Biochemist: The target is a DUF403 domain-containing protein from Coriobacteriia, possibly a single domain of it: MGTLSLNRIDHLLWLGRYLERAFTTQRFILTAYDRVADRALDDIDGDWKGQLVDLGFNCETETPLEFFQRCLFNRDNPSSVARSMDAAYDNAIACRDALGTESLGYIQMAVNALEASSASDSPLLDLQLVQDNIMAFKGCIDDFVVDDAARCLVKCGMTVERIDLCARLRYRLDGIPHEVDRLASRLDRTGASYSRQAVKELAAQTFDPAFPQNVDDKGLERMIACANGIFA

The starting nanobody is: QVQLQESGGGLVQAGGSLRLSCAASGTTESIGFMGWYRQAPGKEREFVATISLGGRTSYADSVKGRFTISRDNAKNTVYLQMNSLKPEDTAVYYCAVSGEGGPEFAYWGQGTQVTVSS

This is the structural model for those sequences.
């Protein structure tokens, strides 16, 4: 009863994963939105179109703006920021004894800011508040969560998701070696079983000095598989 | 291992109602998202409704106002009340639930047939 249960480990990992999914997806979409809104360029080309298609964009049935709206707010889309925030909140509730009221409050405020943004003609301010509350949550667990294993599980979840999602999006890949290094330094502090082989393979690929210039589609698929295999 | 058992499907005339149930077993912990998807012959599986642990609901536009999702957390059971049924609602309805923590909809039921005759 005084030990960390297997169920709590999964909830803390997925809390971190869903918060990061919401955070990174939102940043990616805002970057993509800025490029589409710049009508002087008159297209979505190169890697951007491929990235949007990989997220489910279909130019025959929707505009880029309609696509961004459903990626942010549409709860029937399992990849949406809104679904990810709801999933984060559900996991946080399951672990509220470890996280405390203050940490939960920041997640609730992020959900509330996202709802307000869905009704906004100019959602950038309210989306900024979503990100601010996720960041405040991260600071809050550093200050108020005594259980080092619980804190490390949340942060490992965030890092696993960042690696996965950045690989899928071909987004901010130059930061991935740093993320893998941070992940490796935290894993033993979680108290959870993990695949050392998956971490080793991920490190071998991402600590290559030629990374990310040397990575192809199969390399990205291997990174995703390794990241998802760490706690499997 | 979470196991899902759907019930409540069947044949109904247009304008009628059905209530689907799905009980999740194999876990002692709270399940996060629970939801319903459907698949008509020759079509892709489509979202119908979802409910979070906290009771936040979402519906596909085609069913809003006609379908109501609810859950009983003590029984780990999700329900779909389907009113004002149309022939277009004919499909196999699948219960789905999240894994422990995630990923969303890691576990799926076998499906229950709903047939709406005109």
């Amino acid at each position: 009863m005084g030990t960390l249960s297997l169920n709590r480990i999964d909830h803390l990992l997925w809390l971190g994963r869903y918060l990061e999914r919401a955070f990174t997806t939102q940043r990616f979409i805002l970057t993509a939105y800025d490029r589409v809104a710049d009508r002087a360029l008159d297209d979505i080309d190169g890697d951007w179109k491929g990235q949007l298609v990989d997220l489910g964009f279909n130019c025959e049935t929707e505009t880029p703006l309609e696509f961004f709206q459903r990626c942010l707010f549409n709860r029937d889309n399992p990849s949406s920021v809104a679904r990810s925030m709801d999933a984060a909140y559900d996991n946080a509730i399951a672990c509220r004894d470890a996280l405390g009221t203050e940490s939960l409050g920041y997640i609730q405020m992020a959900v509330n800011a996202l709802e307000a943004s869905s009704a906004s003609d100019s959602p950038l301010l309210d989306l900024q508040l979503v990100q601010d509350n996720i960041m405040a949550f991260k600071g809050c667990i550093d200050d108020f969560v005594v259980d080092d294993a619980a804190r490390c599980l949340v942060k490992c979840g965030m890092t696993v998701e960042r690696i996965d999602l950045c690989a899928r999006l071909r987004y901010r890949l130059d930061g991935i070696p740093h993320e893998v290094d941070r992940l490796a330094s935290r894993l033993d502090r979680t108290g959870a079983s993990y695949s050392r082989q998956a971490v080793k393979e991920l490190a071998a690929q991402t600590f290559d000095p030629a990374f990310p210039q040397n990575v192809d589609d199969k390399g990205l698929e291997r990174m995703i598989a390794c990241a998802n295999g760490i706690f499997a | 291992q979470v196991q899902l058992q759907e019930s409540g499907g069947g044949l109904v005339q247009a304008g009628g109602s059905l209530r689907l149930s799905c009980a999740a077993s194999g876990t002692t912990e709270s399940i996060g998202f629970m939801g319903w998807y459907r698949q008509a012959p020759g079509k892709e599986r489509e979202f119908v409704a979802t409910i979070s642990l906290g009771g936040r609901t979402s519906y596909a536009d085609s069913v809003k106002g006609r379908f109501t999702i609810s859950r009983d957390n003590a029984k780990n059971t999700v329900y779909l009340q389907m009113n004002s049924l149309k022939p277009e609602d004919t499909a196999v309805y699948y219960c789905a639930v999240s894994g422990e923590g995630g990923p969303e909809f890691a576990y799926w039921g076998q499906g229950t047939q709903v047939t709406v005759s005109s």

How does it sit?

Structural biologist: All structures and binding effects here are computed, not measured. Numbering runs sequentially along each chain, without an antibody scheme. The nanobody covers a mostly helical surface. Its F33 in CDR1 lies on target R83, D86 and A87, its CDR2 backbone hydrogen-bonds to target D90, and its CDR3 reaches target W14, Y18, R83 and N91. Framework F47 meets D76 in a target loop.

Biochemist: Trial 1 gives the nanobody L53E/G101D/G102T. What happens?

Structural biologist: The original residues make backbone hydrogen bonds to target D90, N91 and W14, respectively. Predicted binding is weaker, so the start remains our baseline, the best design so far. No reliable pose emerges. New acids near target D90 and D10 may be repelled, but no mutation can be singled out.

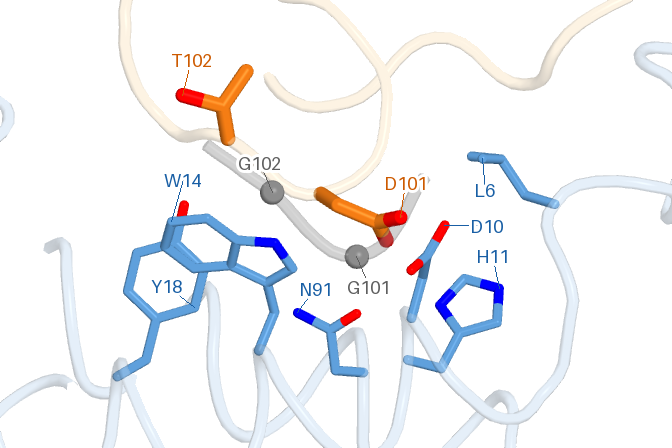
G101D and G102T, with old side chains gray and new ones orange, near target D10, W14 and N91 in blue. In every panel, a dashed line is a polar contact in that particular model; some don't hold up in repeat predictions, and the text doesn't count them.

Biochemist: What about G32M in trial 2?

Structural biologist: G32 only grazes target D90. The variant is a poorer predicted binder and is dropped. Its placement is uncertain; perhaps methionine lacks room.

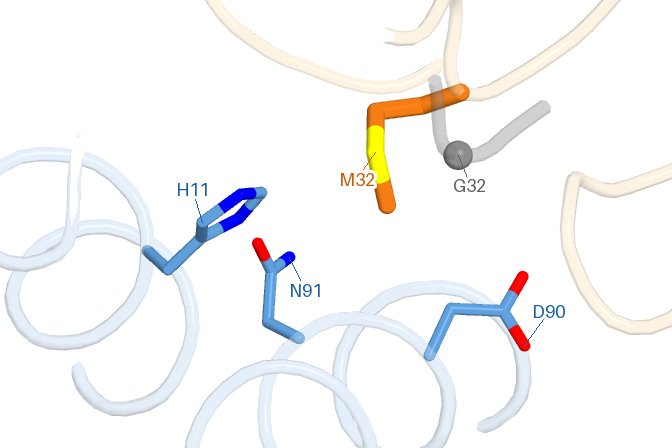
G32M beside target H11, D90 and N91.

Biochemist: Trial 3 is G102K. How does it fare?

Structural biologist: The G102 backbone bonds to target W14. With lysine, predicted affinity is much higher, making this the baseline. Lysine only brushes target W14 and Y18, but the pose shifts. Binder R56 settles against target D86 and V111, losing its salt bridge to E115, while binder E100 leaves target D10 for H11. The gain may come from that rearrangement, which separates like charges.

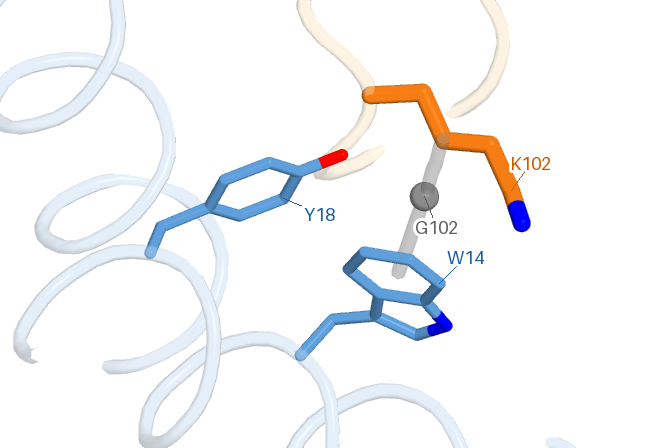
G102K beside target W14 and Y18.

Biochemist: And P103G in trial 4?

Structural biologist: In the shifted pose, P103 rests on target Y18, P78, R83 and A87, with a backbone bond to R83. Predicted binding is far stronger with glycine, which is kept. Its backbone bonds to both Y18 and R83, suggesting that removing the ring lets the main chain fit more closely.

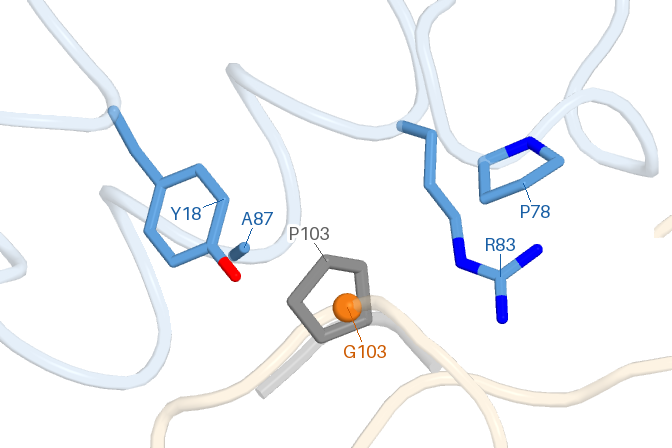
P103G among target Y18, P78, R83 and A87.

Biochemist: What does G101P do in trial 5?

Structural biologist: G101 bonds through its backbone to target N91. Predicted affinity is essentially unchanged, so the baseline stays. Proline keeps that bond and adds packing against target D10, H11 and W14. The contacts don't explain why this brings no gain.

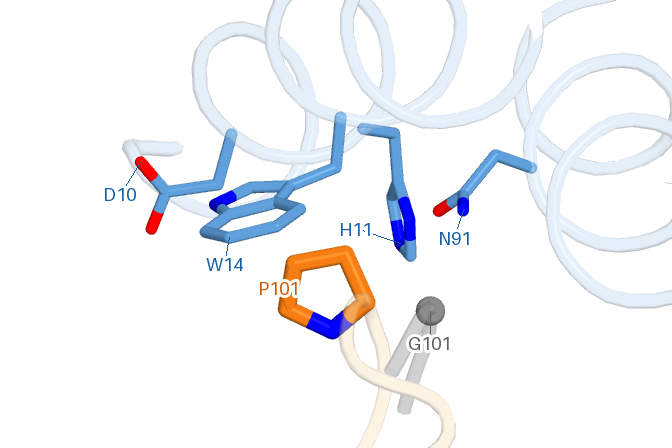
G101P with target D10, H11, W14 and N91.

Biochemist: How about E100Y in trial 6?

Structural biologist: E100 leans on target H11 and hydrogen-bonds to it. The variant is about level by the score and is not kept. Tyrosine contacts target H11, D90 and A94, but binder L53 and G54 lose their backbone bonds to D90, possibly cancelling the benefit.

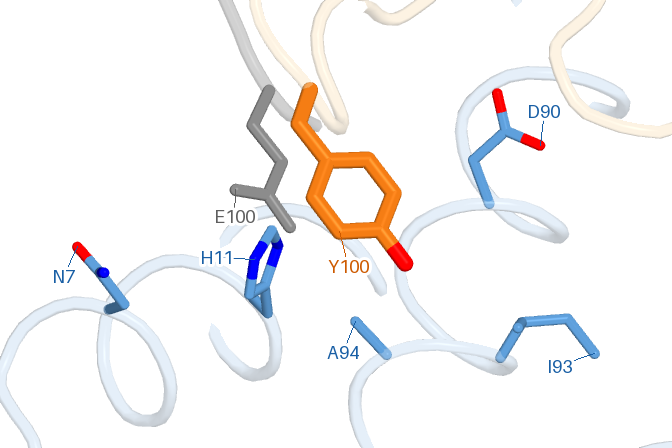
E100Y near target H11, D90 and A94.

Biochemist: Trial 7 combines S52K/E100M/K102V. What follows?

Structural biologist: S52 skims target D86 and D90, E100 bonds to target H11, and K102 now rests on target W14. This combination is expected to be a much weaker binder and is discarded. Without a dependable pose, the cause stays open.

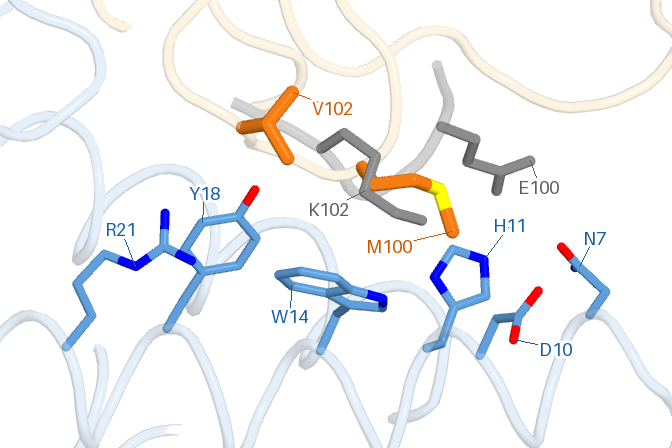
E100M and K102V, laid onto the earlier design's pose, near target H11, W14 and Y18.

Biochemist: Trial 8 combines S30I/E100L/G101P. How does that compare?

Structural biologist: S30 has no lasting contact, while E100 and G101 bond to target H11 and N91. This is a better predicted binder, and all three mutations carry forward. L100 lies against target H11, D90 and N91, P101 covers target D10, H11 and W14, and I30 makes only glancing contact. Binder R56 trades its salt bridge with target D86 for a hydrogen bond to N112. Leucine may add packing without displacing CDR2, but its share isn't isolated, and proline alone is neutral.

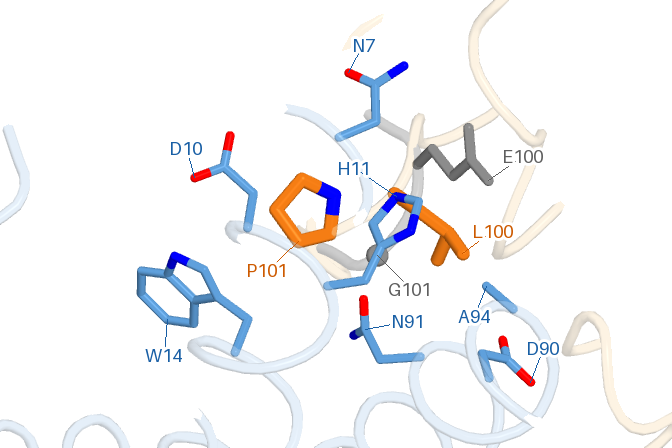
G101P and E100L with target D10, H11, W14, D90 and N91.

Biochemist: What comes of L53Y/T57I/S58Q in trial 9?

Structural biologist: L53 sits on target D90 and S58 on target R75, which T57 hardly reaches. Predicted affinity is lower, and the baseline holds. Y53 keeps the D90 contacts and adds target I93, while Q58 touches target N74 and bonds to the R75 backbone. These contacts don't account for the loss.

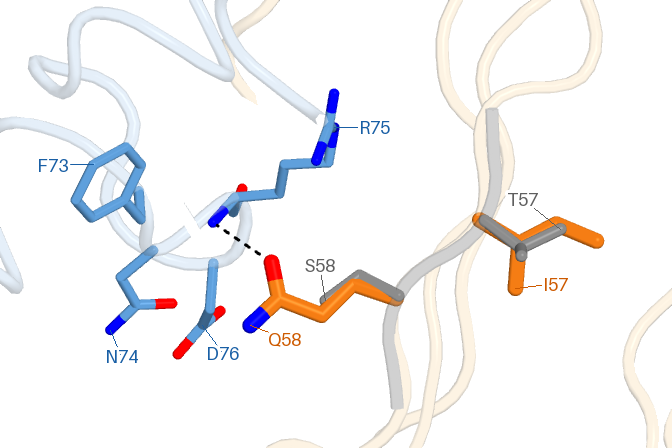
S58Q and T57I beside target F73, N74, R75 and D76.

Biochemist: And trial 10, S52D?

Structural biologist: In this baseline, S52 is tucked against target D86. Predicted binding is much weaker, so serine stays. Aspartate touches target Y89 but lies close to acidic D86 and D90, and binder G54 loses its bond to D90. Charge repulsion is the likely cause.

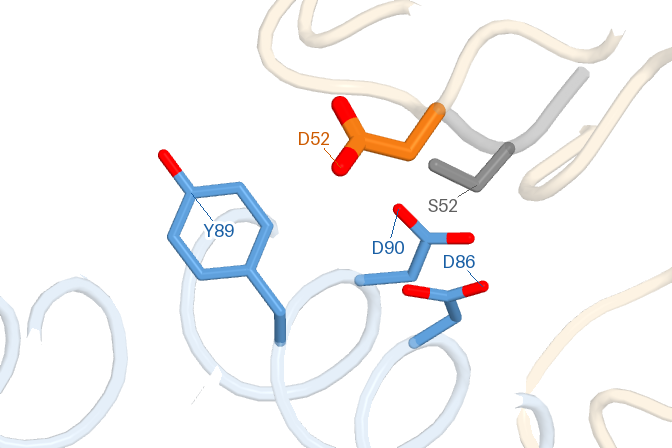
S52D among target D86, Y89 and D90.

Biochemist: Trial 11 is F33G/G103L/F105E. What is the result?

Structural biologist: F33 covers target R83, D86 and A87, G103 bonds to target Y18 and R83, and F105 just reaches R83. The variant is far inferior by the score and is set aside. G33 loses the aromatic packing, and E105 has no stable contact. L103 presses on target Y18, R83 and A87 but lacks the backbone bond to R83. Any of these could contribute.

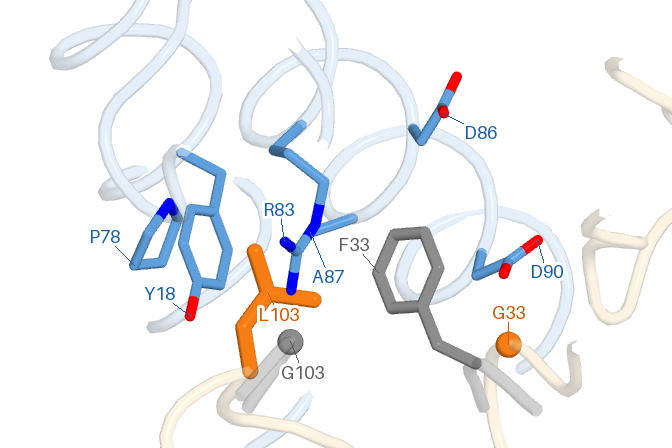
G103L and F33G near target Y18, R83, D86 and A87.

Biochemist: How does G32K/G54H/S58W do in trial 12?

Structural biologist: G32 grazes target D90, the G54 backbone bonds to it, and S58 meets target R75. Predicted affinity is far lower, leaving the baseline in place. The pose is unreliable; larger side chains may crowd these positions.

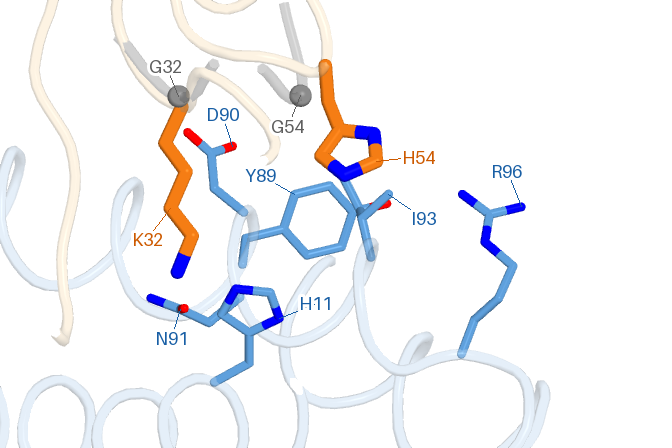
G54H and G32K, laid onto the earlier design's pose, near target Y89, D90 and I93.

Biochemist: What about G103W in trial 13?

Structural biologist: G103 holds target Y18 and R83 through its backbone. Tryptophan makes a much poorer predicted binder, so glycine remains. W103 lies on target R83, D86 and A87, but its backbone bond to R83 goes, and binder F33 loses A87. Like proline and leucine here, it seems to add packing at the expense of backbone fit.

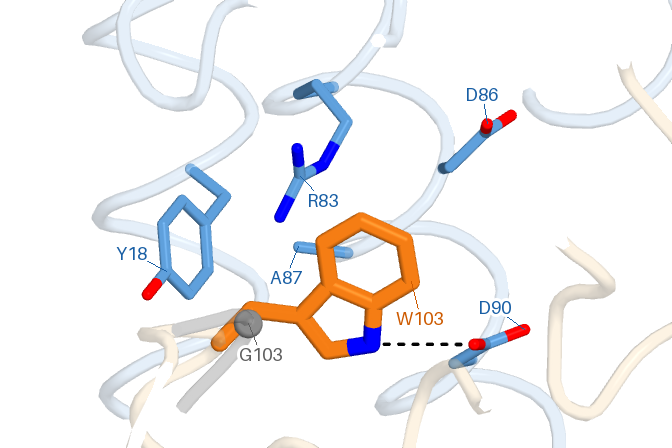
G103W among target Y18, R83, D86 and A87.

Biochemist: Trial 14 brings S52D/S58R/L100I. What changes?

Structural biologist: S52 contacts target D86, S58 target R75, and L100 target H11, D90 and N91. The variant is expected to be a far weaker binder and is not adopted. I100 keeps leucine's partners. R58 forms salt bridges with target D86 and E115 but approaches positive R75, while D52 sits near target D90. S52D could explain the loss, given its effect alone.

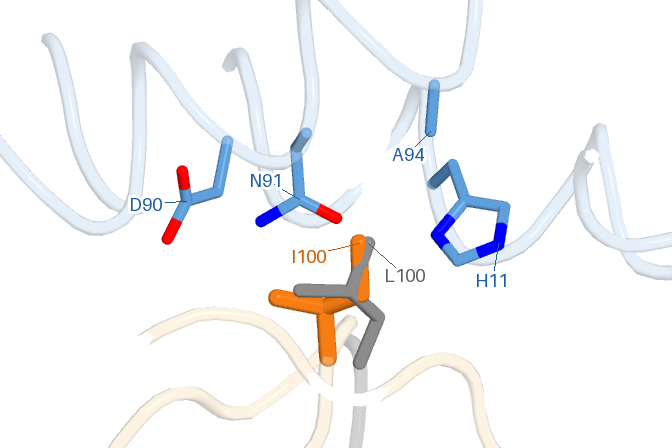
L100I beside target H11, D90, N91 and A94.

Biochemist: And R56H in trial 15?

Structural biologist: R56 lies along target D86 and V111 and bonds to N112, close to positive R75. Predicted binding is about the same, so arginine stays. Histidine hydrogen-bonds to target D86 and Q108 and touches Y89 and V111, apparently an even exchange.

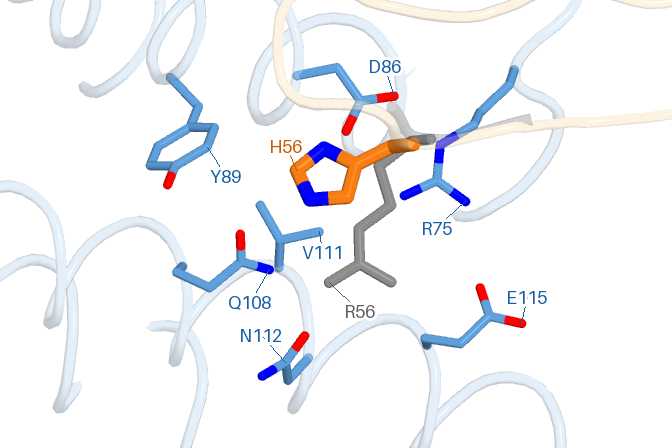
R56H with target R75, D86, Y89, Q108, V111 and N112.

Biochemist: Which design is best overall?

Structural biologist: The trial 8 design, carrying S30I/E100L/G101P/G102K/P103G, is a far better predicted binder than the start, with a confidently modelled interface: QVQLQESGGGLVQAGGSLRLSCAASGTTEIIGFMGWYRQAPGKEREFVATISLGGRTSYADSVKGRFTISRDNAKNTVYLQMNSLKPEDTAVYYCAVSGLPKGEFAYWGQGTQVTVSS

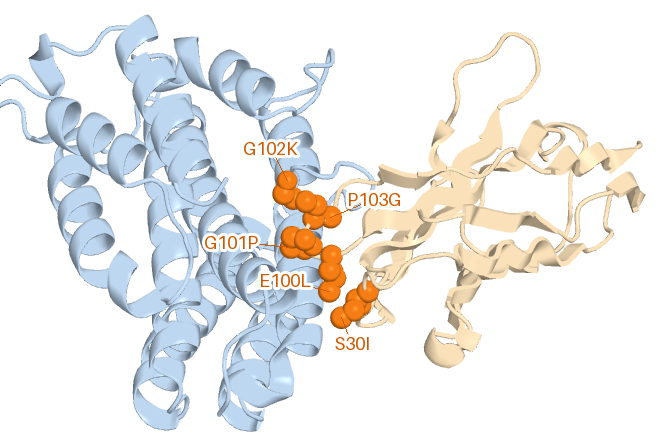
The final complex, with target pale blue, binder pale orange and side chains that differ from the start as orange spheres.

Biochemist: So what does this target want from a binder?

Structural biologist: The predictions most clearly favor lysine at binder position 102, beside target W14, and glycine at 103, whose backbone bonds to target Y18 and R83. They also favor nonpolar L100 and P101 around target H11 and N91, though that gain appears only as a set with I30.

The favored interface keeps aromatic F33 over target R83, D86 and A87, and F47 on target D76. In CDR2, it has small, neutral S52 against target D86, S58 against target R75, and the backbone of L53 and G54 bonded to target D90. Binder position 56 accepts arginine or histidine.

The predictions argue against an acid at binder position 52 and against bulk at 32 or 103. Extra packing alone is a poor guide, especially when it costs backbone hydrogen bonds to target R83 or D90.